Q: The target is phosphoheptose isomerase: MSQRYCVDIDGTICTPTVGRDYHKAEPWQDRIKVLNKLYDEGNYIIYFTARAMGRFSDHPHSIASVKAEAVLFELTEKQLNDWGVKYHELIMGKPHADYFIDDKAWPDKVFFNDKR

The starting minibinder is: MTAGEKLLKEIQNLSPEERKEMKIAVAHLTEEQKKMILEAAKSKDEAEEGLKYIKVFERRGKRRAKQGEVPPDEKLTKLFADFKEELNKAAAQ

Modelled complex:
Amino acid sequence: MSQRYCVDIDGTICTPTVGRDYHKAEPWQDRIKVLNKLYDEGNYIIYFTARAMGRFSDHPHSIASVKAEAVLFELTEKQLNDWGVKYHELIMGKPHADYFIDDKAWPDKVFFNDKR
Amino acid sequence: MTAGEKLLKEIQNLSPEERKEMKIAVAHLTEEQKKMILEAAKSKDEAEEGLKYIKVFERRGKRRAKQGEVPPDEKLTKLFADFKEELNKAAAQ
């Protein structure tokens, strides 16, 4: 059965980023392989990231999301491509938040069944 | 050449499909986003930054067009014409 997956990037498929060092992110190929398999099985894969949203948090969300996308979309796109990630959409502008509470959310360690 | 002049030139060269996507993008701009673009349009020294914002809106327009979330054509045409007029004024400053 075809499903839609909305997946975080930093701390989920690659190392977490401290500060603004997104270019230093290193891929977790074991997790990427799992998600690529879902892609190959006909599922729709969306990557949704809060990259740079904290940097621009002094702006309304509509402005912050444009600024974040303008500065980091191309880097993020290149990283996903270089890491061999298969996806249908890359979406910037995920709200800057300490926690996400959602009835459809899976904690990453549970979803991937790993110890990261 | 200012960022606004570069954008106006790009608009002239859009395919019909690209033009529809740009109209959809413009229709979804908030007032603050429009101000952001118009302010960037005045700059010669930051023309590259203004073009990055344009890429953002083009990308978003493509996504919205795929989702079928579009205003009526007459509204799209009016909003796009109004935006081009404002852009022209900003680019001339």
């Amino acid at each position: 059965m075809s499903q839609r997956y909305c997946v975080d990037i930093d701390g989920t498929i690659c190392t977490p980023t401290v500060g603004r060092d997104y270019h230093k992110a290193e891929p977790w190929q074991d997790r990427i392989k799992v998600l690529n398999k879902l892609y190959d099985e006909g599922n729709y894969i969306i990557y949704f990231t809060a990259r740079a949203m904290g940097r621009f948090s002094d702006h309304p969300h509509s402005i912050a999301s444009v600024k974040a996308e303008a500065v980091l979309f191309e880097l993020t796109e290149k990283q996903l491509n270089d890491w061999g990630v298969k996806y249908h959409e890359l979406i910037m502008g995920k709200p800057h938040a300490d926690y996400f509470i959602d009835d459809k959310a899976w904690p990453d360690k549970v979803f991937f069944n790993d110890k990261r | 050449m200012t960022a606004g002049e570069k954008l106006l030139k790009e608009i002239q060269n859009l395919s019909p499909e690209e033009r529809k996507e740009m109209k959809i993008a413009v229709a979804h701009l908030t007032e603050e986003q429009k101000k952001m673009i118009l302010e960037a349009a005045k700059s010669k020294d930051e023309a590259e930054e203004g073009l990055k914002y344009i890429k953002v809106f083009e990308r978003r327009g493509k996504r919205r067009a795929k989702q079928g979330e579009v205003p009526p054509d007459e509204k799209l045409t009016k909003l796009f014409a109004d935006f081009k007029e404002e852009l022209n004024k900003a680019a001339a400053q």

A: Every structure and binding effect here is computationally predicted, not measured in a laboratory.

Q: R60, on the binder's fourth helix, forms a salt bridge with target E69 and rests against target S65, hydrogen bonding to its backbone and side chain. Is R60F good or bad for binding?

A: Very bad, the prediction says. Phenylalanine only grazes target V66 and E69, although binder R59 now leans on E69. The ring has neither charge nor hydrogen bond donors, which probably explains the loss. The starting design remains the incumbent.

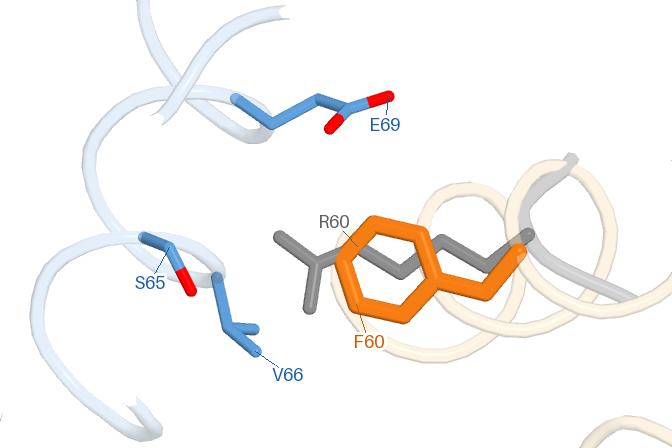
R60F is shown near target S65, V66 and E69, with the old side chain gray, the new one orange and target residues blue. Here and below, any dashes link polar atoms that lie close in one sampled model; the text counts only contacts that most of the models share.

Q: How does binding shift, if at all, when R60L replaces that same partner of target S65 and E69?

A: It is predicted to shift sharply downward, so the incumbent stays. This design cannot be placed reliably on the target. Leucine is smaller than phenylalanine but also nonpolar, suggesting that the trouble is lost polar contacts more than ring bulk.

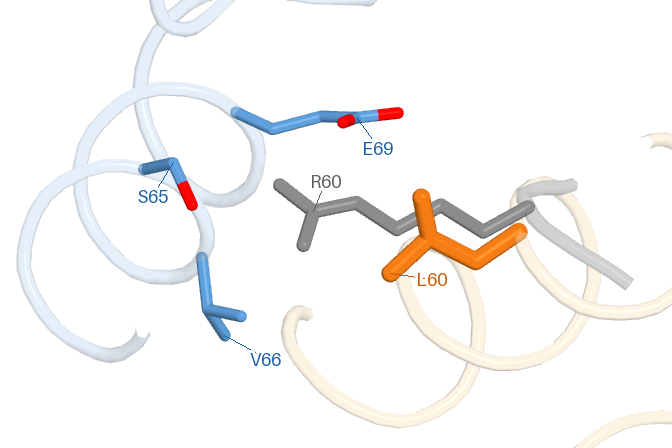
R60L is shown with target S65, V66 and E69.

Q: Binder E58, also on the fourth helix, has no consistent contact with the target. How would you rate E58A?

A: Beneficial, most likely: predicted binding improves, and this design becomes the incumbent. Alanine makes no lasting contact either, so the contacts don't explain the gain. Its preference for helices might steady the binder, but that is conjecture.

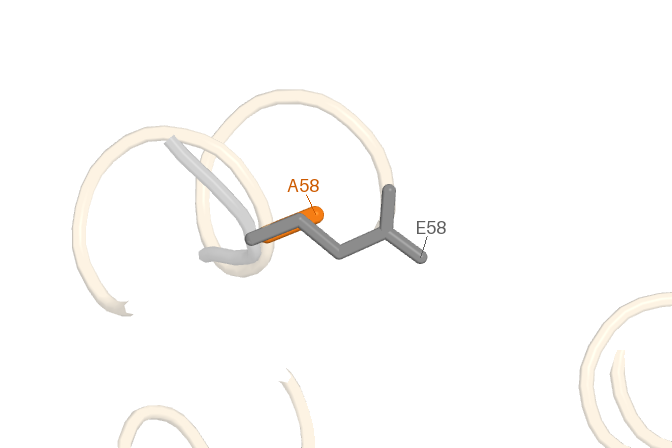
E58A is shown with no target residue near enough to draw.

Q: In the binder, K52 brushes target A70, Y53 lies against target V66 and A70 and hydrogen bonds to K67, and K55 pairs with target E74. Are K52F, Y53Q and K55H together good or bad?

A: Bad, by a wide predicted margin, and the incumbent keeps only E58A. No dependable binding arrangement emerges. Losing the tyrosine's broad ring or the charge at position 55 could be responsible, but the mutations cannot be judged separately.

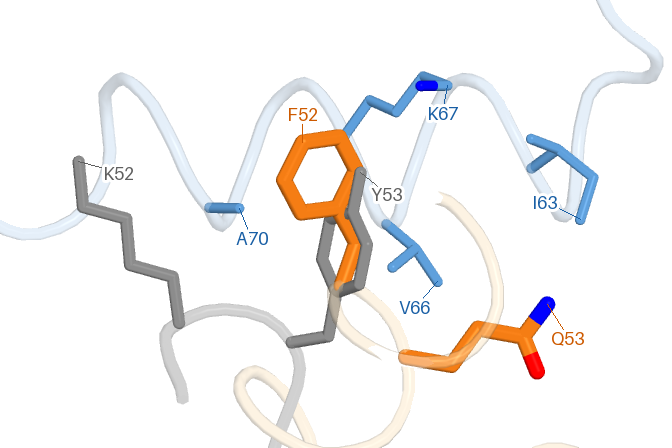
Y53Q and K52F are shown with target I63, V66, K67 and A70.

Q: K52V, Y53F and R60K change the binder's light contact with target A70, its ring beside V66, K67 and A70, and its link to S65 and E69. Does binding shift?

A: It shifts far downward in the model, so none is kept. Binder V52 sits against target A70, F53 still covers V66 and A70, and K60 retains the E69 salt bridge. However, the hydrogen bonds to target S65 and K67 disappear, as does binder M36's packing against K67. Preserving ring and charge seems insufficient, perhaps because hydrogen bonding matters too.

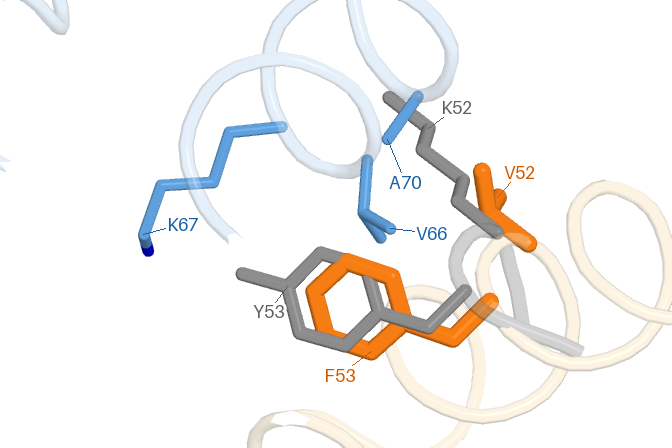
Y53F and K52V appear beside target V66, K67 and A70.

Q: Binder M36 nestles against target I63, V66 and K67. Binder R59 meets target E69 and F73, while R60 holds S65 and E69. Rate M36F, R59K and R60Y together.

A: Very harmful, most likely, with no trustworthy predicted placement. The incumbent stands. Both arginines that pair with target E69 are replaced and a flexible methionine becomes a rigid ring, any of which could contribute.

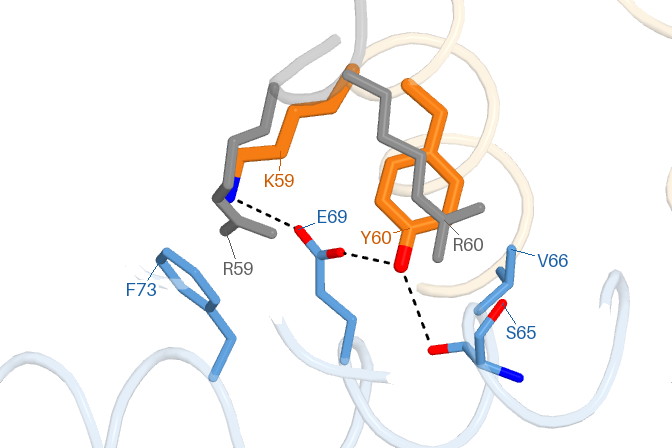
R60Y and R59K appear with target S65, V66, E69 and F73.

Q: Binder F57 touches target V66, next to where binder K52 skims target A70 and Y53 meets V66, K67 and A70. Good or bad: K52Y, Y53V and F57Y?

A: Bad, with a large predicted drop that leaves the incumbent in place. The new contacts are too uncertain to describe. Valine may be too short to cover the surface that Y53 does, though either added tyrosine could also interfere.

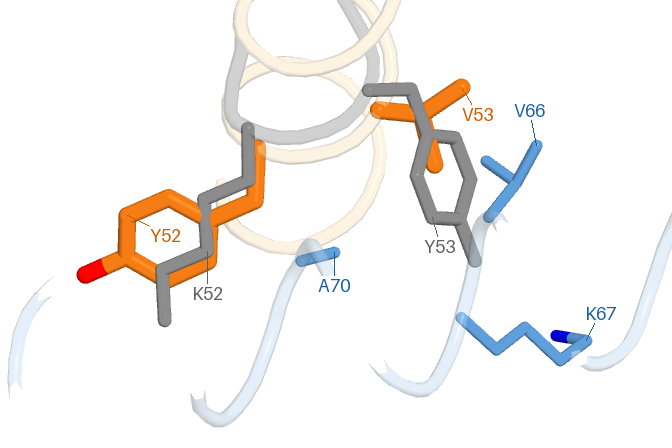
Y53V and K52Y are drawn with target V66, K67 and A70.

Q: In the incumbent, E32 hydrogen bonds to target S62 and lies against I63, F57 meets target V66, and R60 engages target S65 and E69. Which way does binding move with E32N, F57Y and R60K?

A: Steeply downward, as computed, and the design is set aside without a reliable bound position. Lysine may again fail to reproduce arginine's hydrogen bonds, but its share of the loss is unknown.

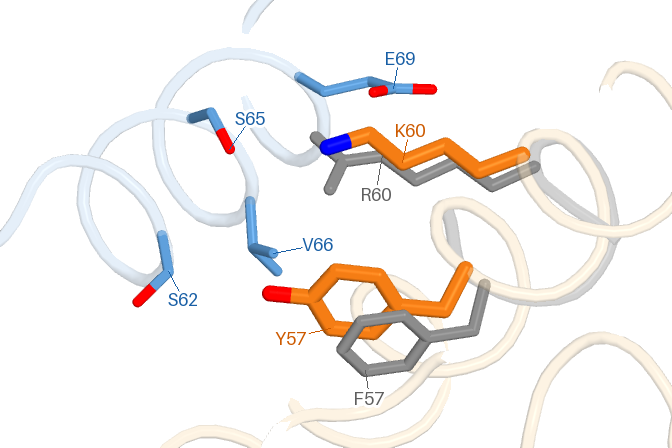
R60K and F57Y are overlaid on the earlier design's pose, near target S62, S65, V66 and E69.

Q: How would you rate F57L alone, replacing the binder ring that rests on target V66?

A: Neutral, most likely. Predicted binding is about the same, and the incumbent keeps F57. Leucine has no persistent target contact, binder V56 loses its packing with target V66, and binder Y53 loses its hydrogen bond to target K67. Meanwhile binder R60 settles against V66. That may compensate, or the lost contacts may simply contribute little.

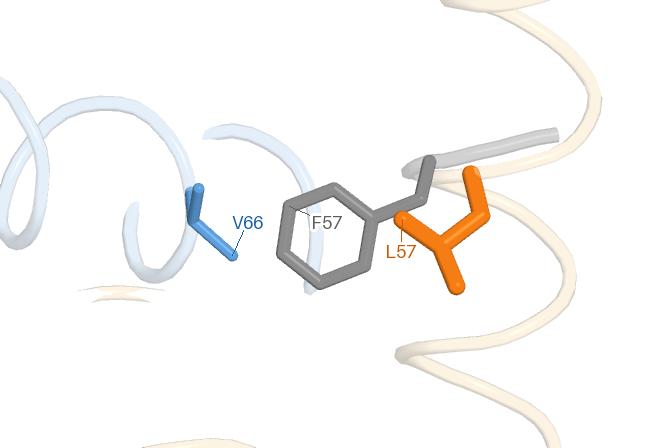
F57L is shown beside target V66.

Q: Binder V56 fits against target V66, E69 and A70. Binder R59 and R60 both pair with target E69, and also reach F73 and S65 respectively. Are V56Y, R59V and R60F good or bad?

A: Decidedly bad in the prediction, which finds no convincing complex, so nothing carries forward. R60F is already damaging alone in the starting design, and here neither positive partner of target E69 survives. Tyrosine might also crowd the space that suits valine.

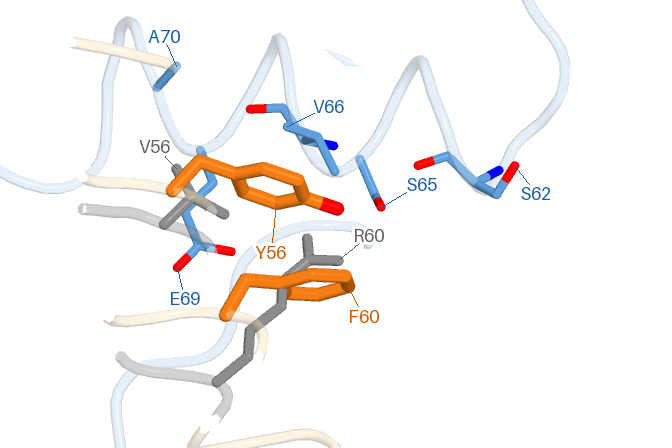
V56Y and R60F are overlaid on the earlier design's pose, with target S62, S65, V66, E69 and A70.

Q: Binder K55 forms a salt bridge with target E74, R60 bonds to target S65 and E69, and R63 just reaches target E89 and I91. How does binding shift with K55N, R60K and R63A?

A: It is expected to fall a long way, so the incumbent holds. Binder N55 and A63 make no regular target contact. K60 keeps the salt bridge to target E69, and binder R59 gains packing there, but the bonds to target S65 and E74 are gone. Either loss could plausibly matter.

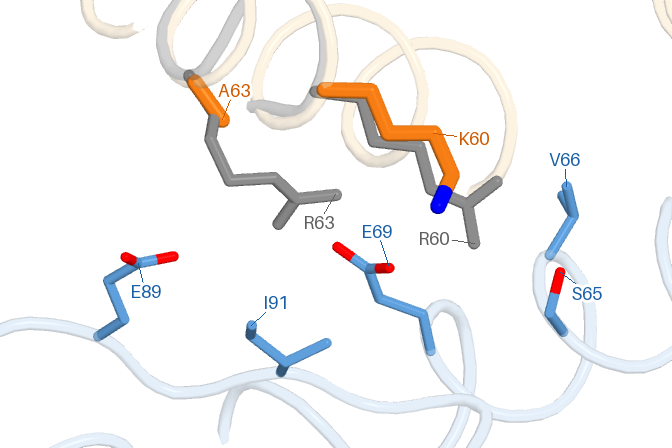
R60K and R63A are shown with target S65, V66, E69, E89 and I91.

Q: Binder R59 pairs with target E69 and lies against F73. Rate R59E.

A: Strongly harmful, according to the model, so R59 stays. The glutamate makes only glancing contact with target E69 and no longer packs against F73. A negative charge now faces another, probably turning attraction into repulsion.

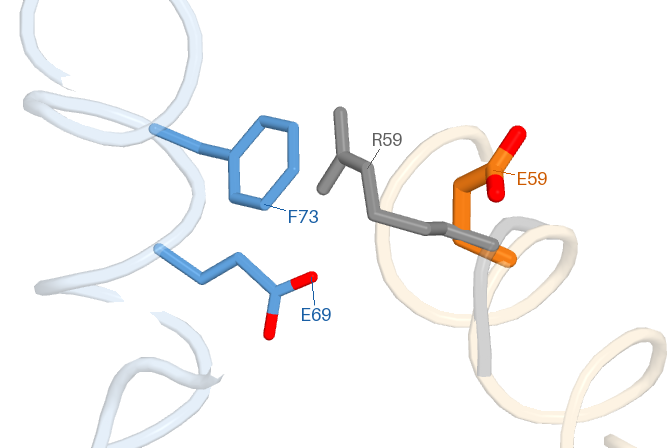
R59E is drawn with target E69 and F73.

Q: Is R59T, which puts a small uncharged residue in place of that partner of target E69 and F73, good or bad?

A: Bad, and the predicted loss is again large, leaving the incumbent unchanged. Threonine still packs against target F73 but cannot form the salt bridge. Taken with R59E, this suggests that avoiding repulsion is not enough, and that the position needs a long, positive side chain to reach E69.

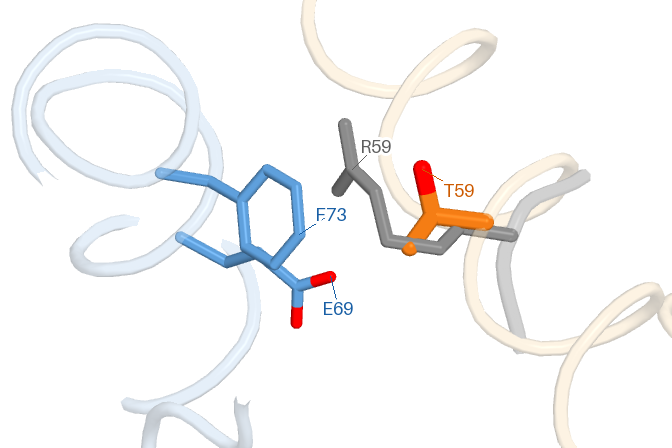
R59T is drawn with target E69 and F73.

Q: Binder L38 and L79, on the third and fifth helices, have no stable target contacts, while Q67 on the fourth grazes target E89. Does binding shift with L38V, Q67H and L79D?

A: It shifts upward in the prediction, and all three join E58A in the new incumbent. Binder H67 lightly touches target Y44 and E89, while V38 and D79 still make no sustained contact. Such faint changes don't explain the improvement, and no single mutation can take the credit.

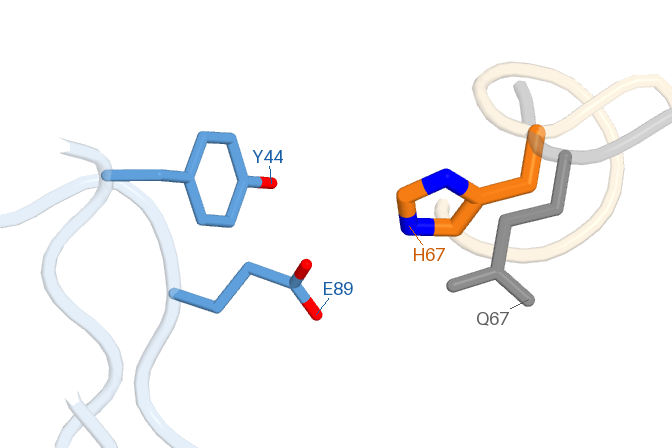
Q67H appears with target Y44 and E89.

Q: In this incumbent, E32 rests on target I63 and F57 on target V66, while R60 touches V66 and bonds to target S65 and E69. Rate E32K, F57W and R60L.

A: Most likely very harmful. The modelled binder finds no reliable position, and the incumbent remains. The earlier result for R60L alone suggests it could account for the drop, though the charge reversal and the bulky tryptophan may add to it.

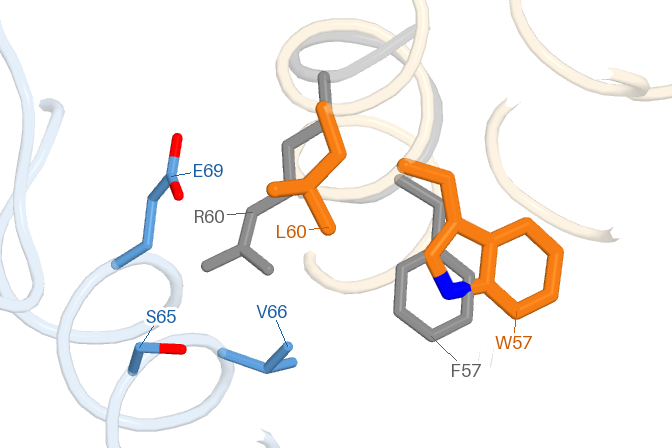
R60L and F57W appear with target S65, V66 and E69.

Q: Binder Q33 hydrogen bonds to the backbone of target S62 and packs against S62 and V66. Binder K55 pairs with target E74, and R59 meets target E69 and F73. Good or bad: Q33S, K55N and R59L?

A: Bad, with much weaker predicted binding and no clear docking arrangement, so the design is dropped. Asparagine and leucine cannot form salt bridges with the target's glutamates, and serine may be too short to reach S62. Any of these could underlie the loss.

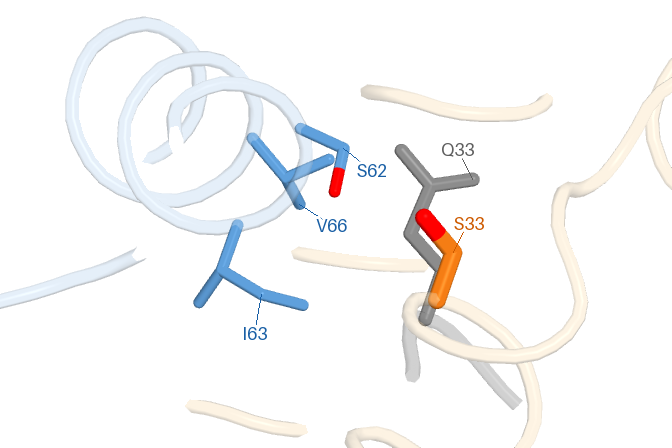
Q33S is shown with target S62, I63 and V66.

Q: Which design is best overall?

A: The incumbent carrying L38V, E58A, Q67H and L79D, which is predicted to bind far better than the start, with a confidently modelled interface. Its sequence is: MTAGEKLLKEIQNLSPEERKEMKIAVAHLTEEQKKMIVEAAKSKDEAEEGLKYIKVFARRGKRRAKHGEVPPDEKLTKDFADFKEELNKAAAQ

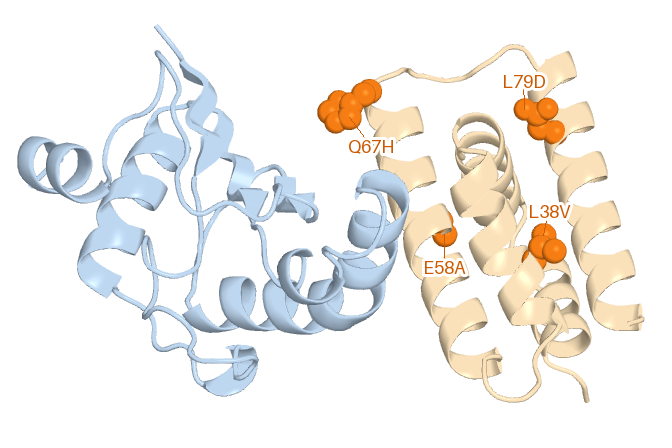
The whole final complex is shown with the target pale blue, the binder pale orange and the side chains that differ from the start as orange spheres.

Q: What does this target want from a binder?

A: The predictions most clearly favor arginines at binder positions 59 and 60. Both pair with target E69, with R59 also resting on F73 and R60 hydrogen bonding to S65. They argue against nonpolar residues at 60 and acidic or short ones at 59. Lysine at either position appears only in combinations, all of which fare poorly.

The favored design also covers the target helix around I63, V66, K67 and A70 with a flexible M36, an aromatic Y53 and a compact V56. Around these, binder E32 leans on target I63, a polar Q33 reaches the backbone of target S62, and a positive K55 meets target E74. Support for these choices is weaker because none is changed alone, while binder position 57 accepts leucine about as well as phenylalanine.

Overall, the predictions favor preserving this central patch and avoiding several replacements within it at once. The computed gains come from positions with little or no contact with the target.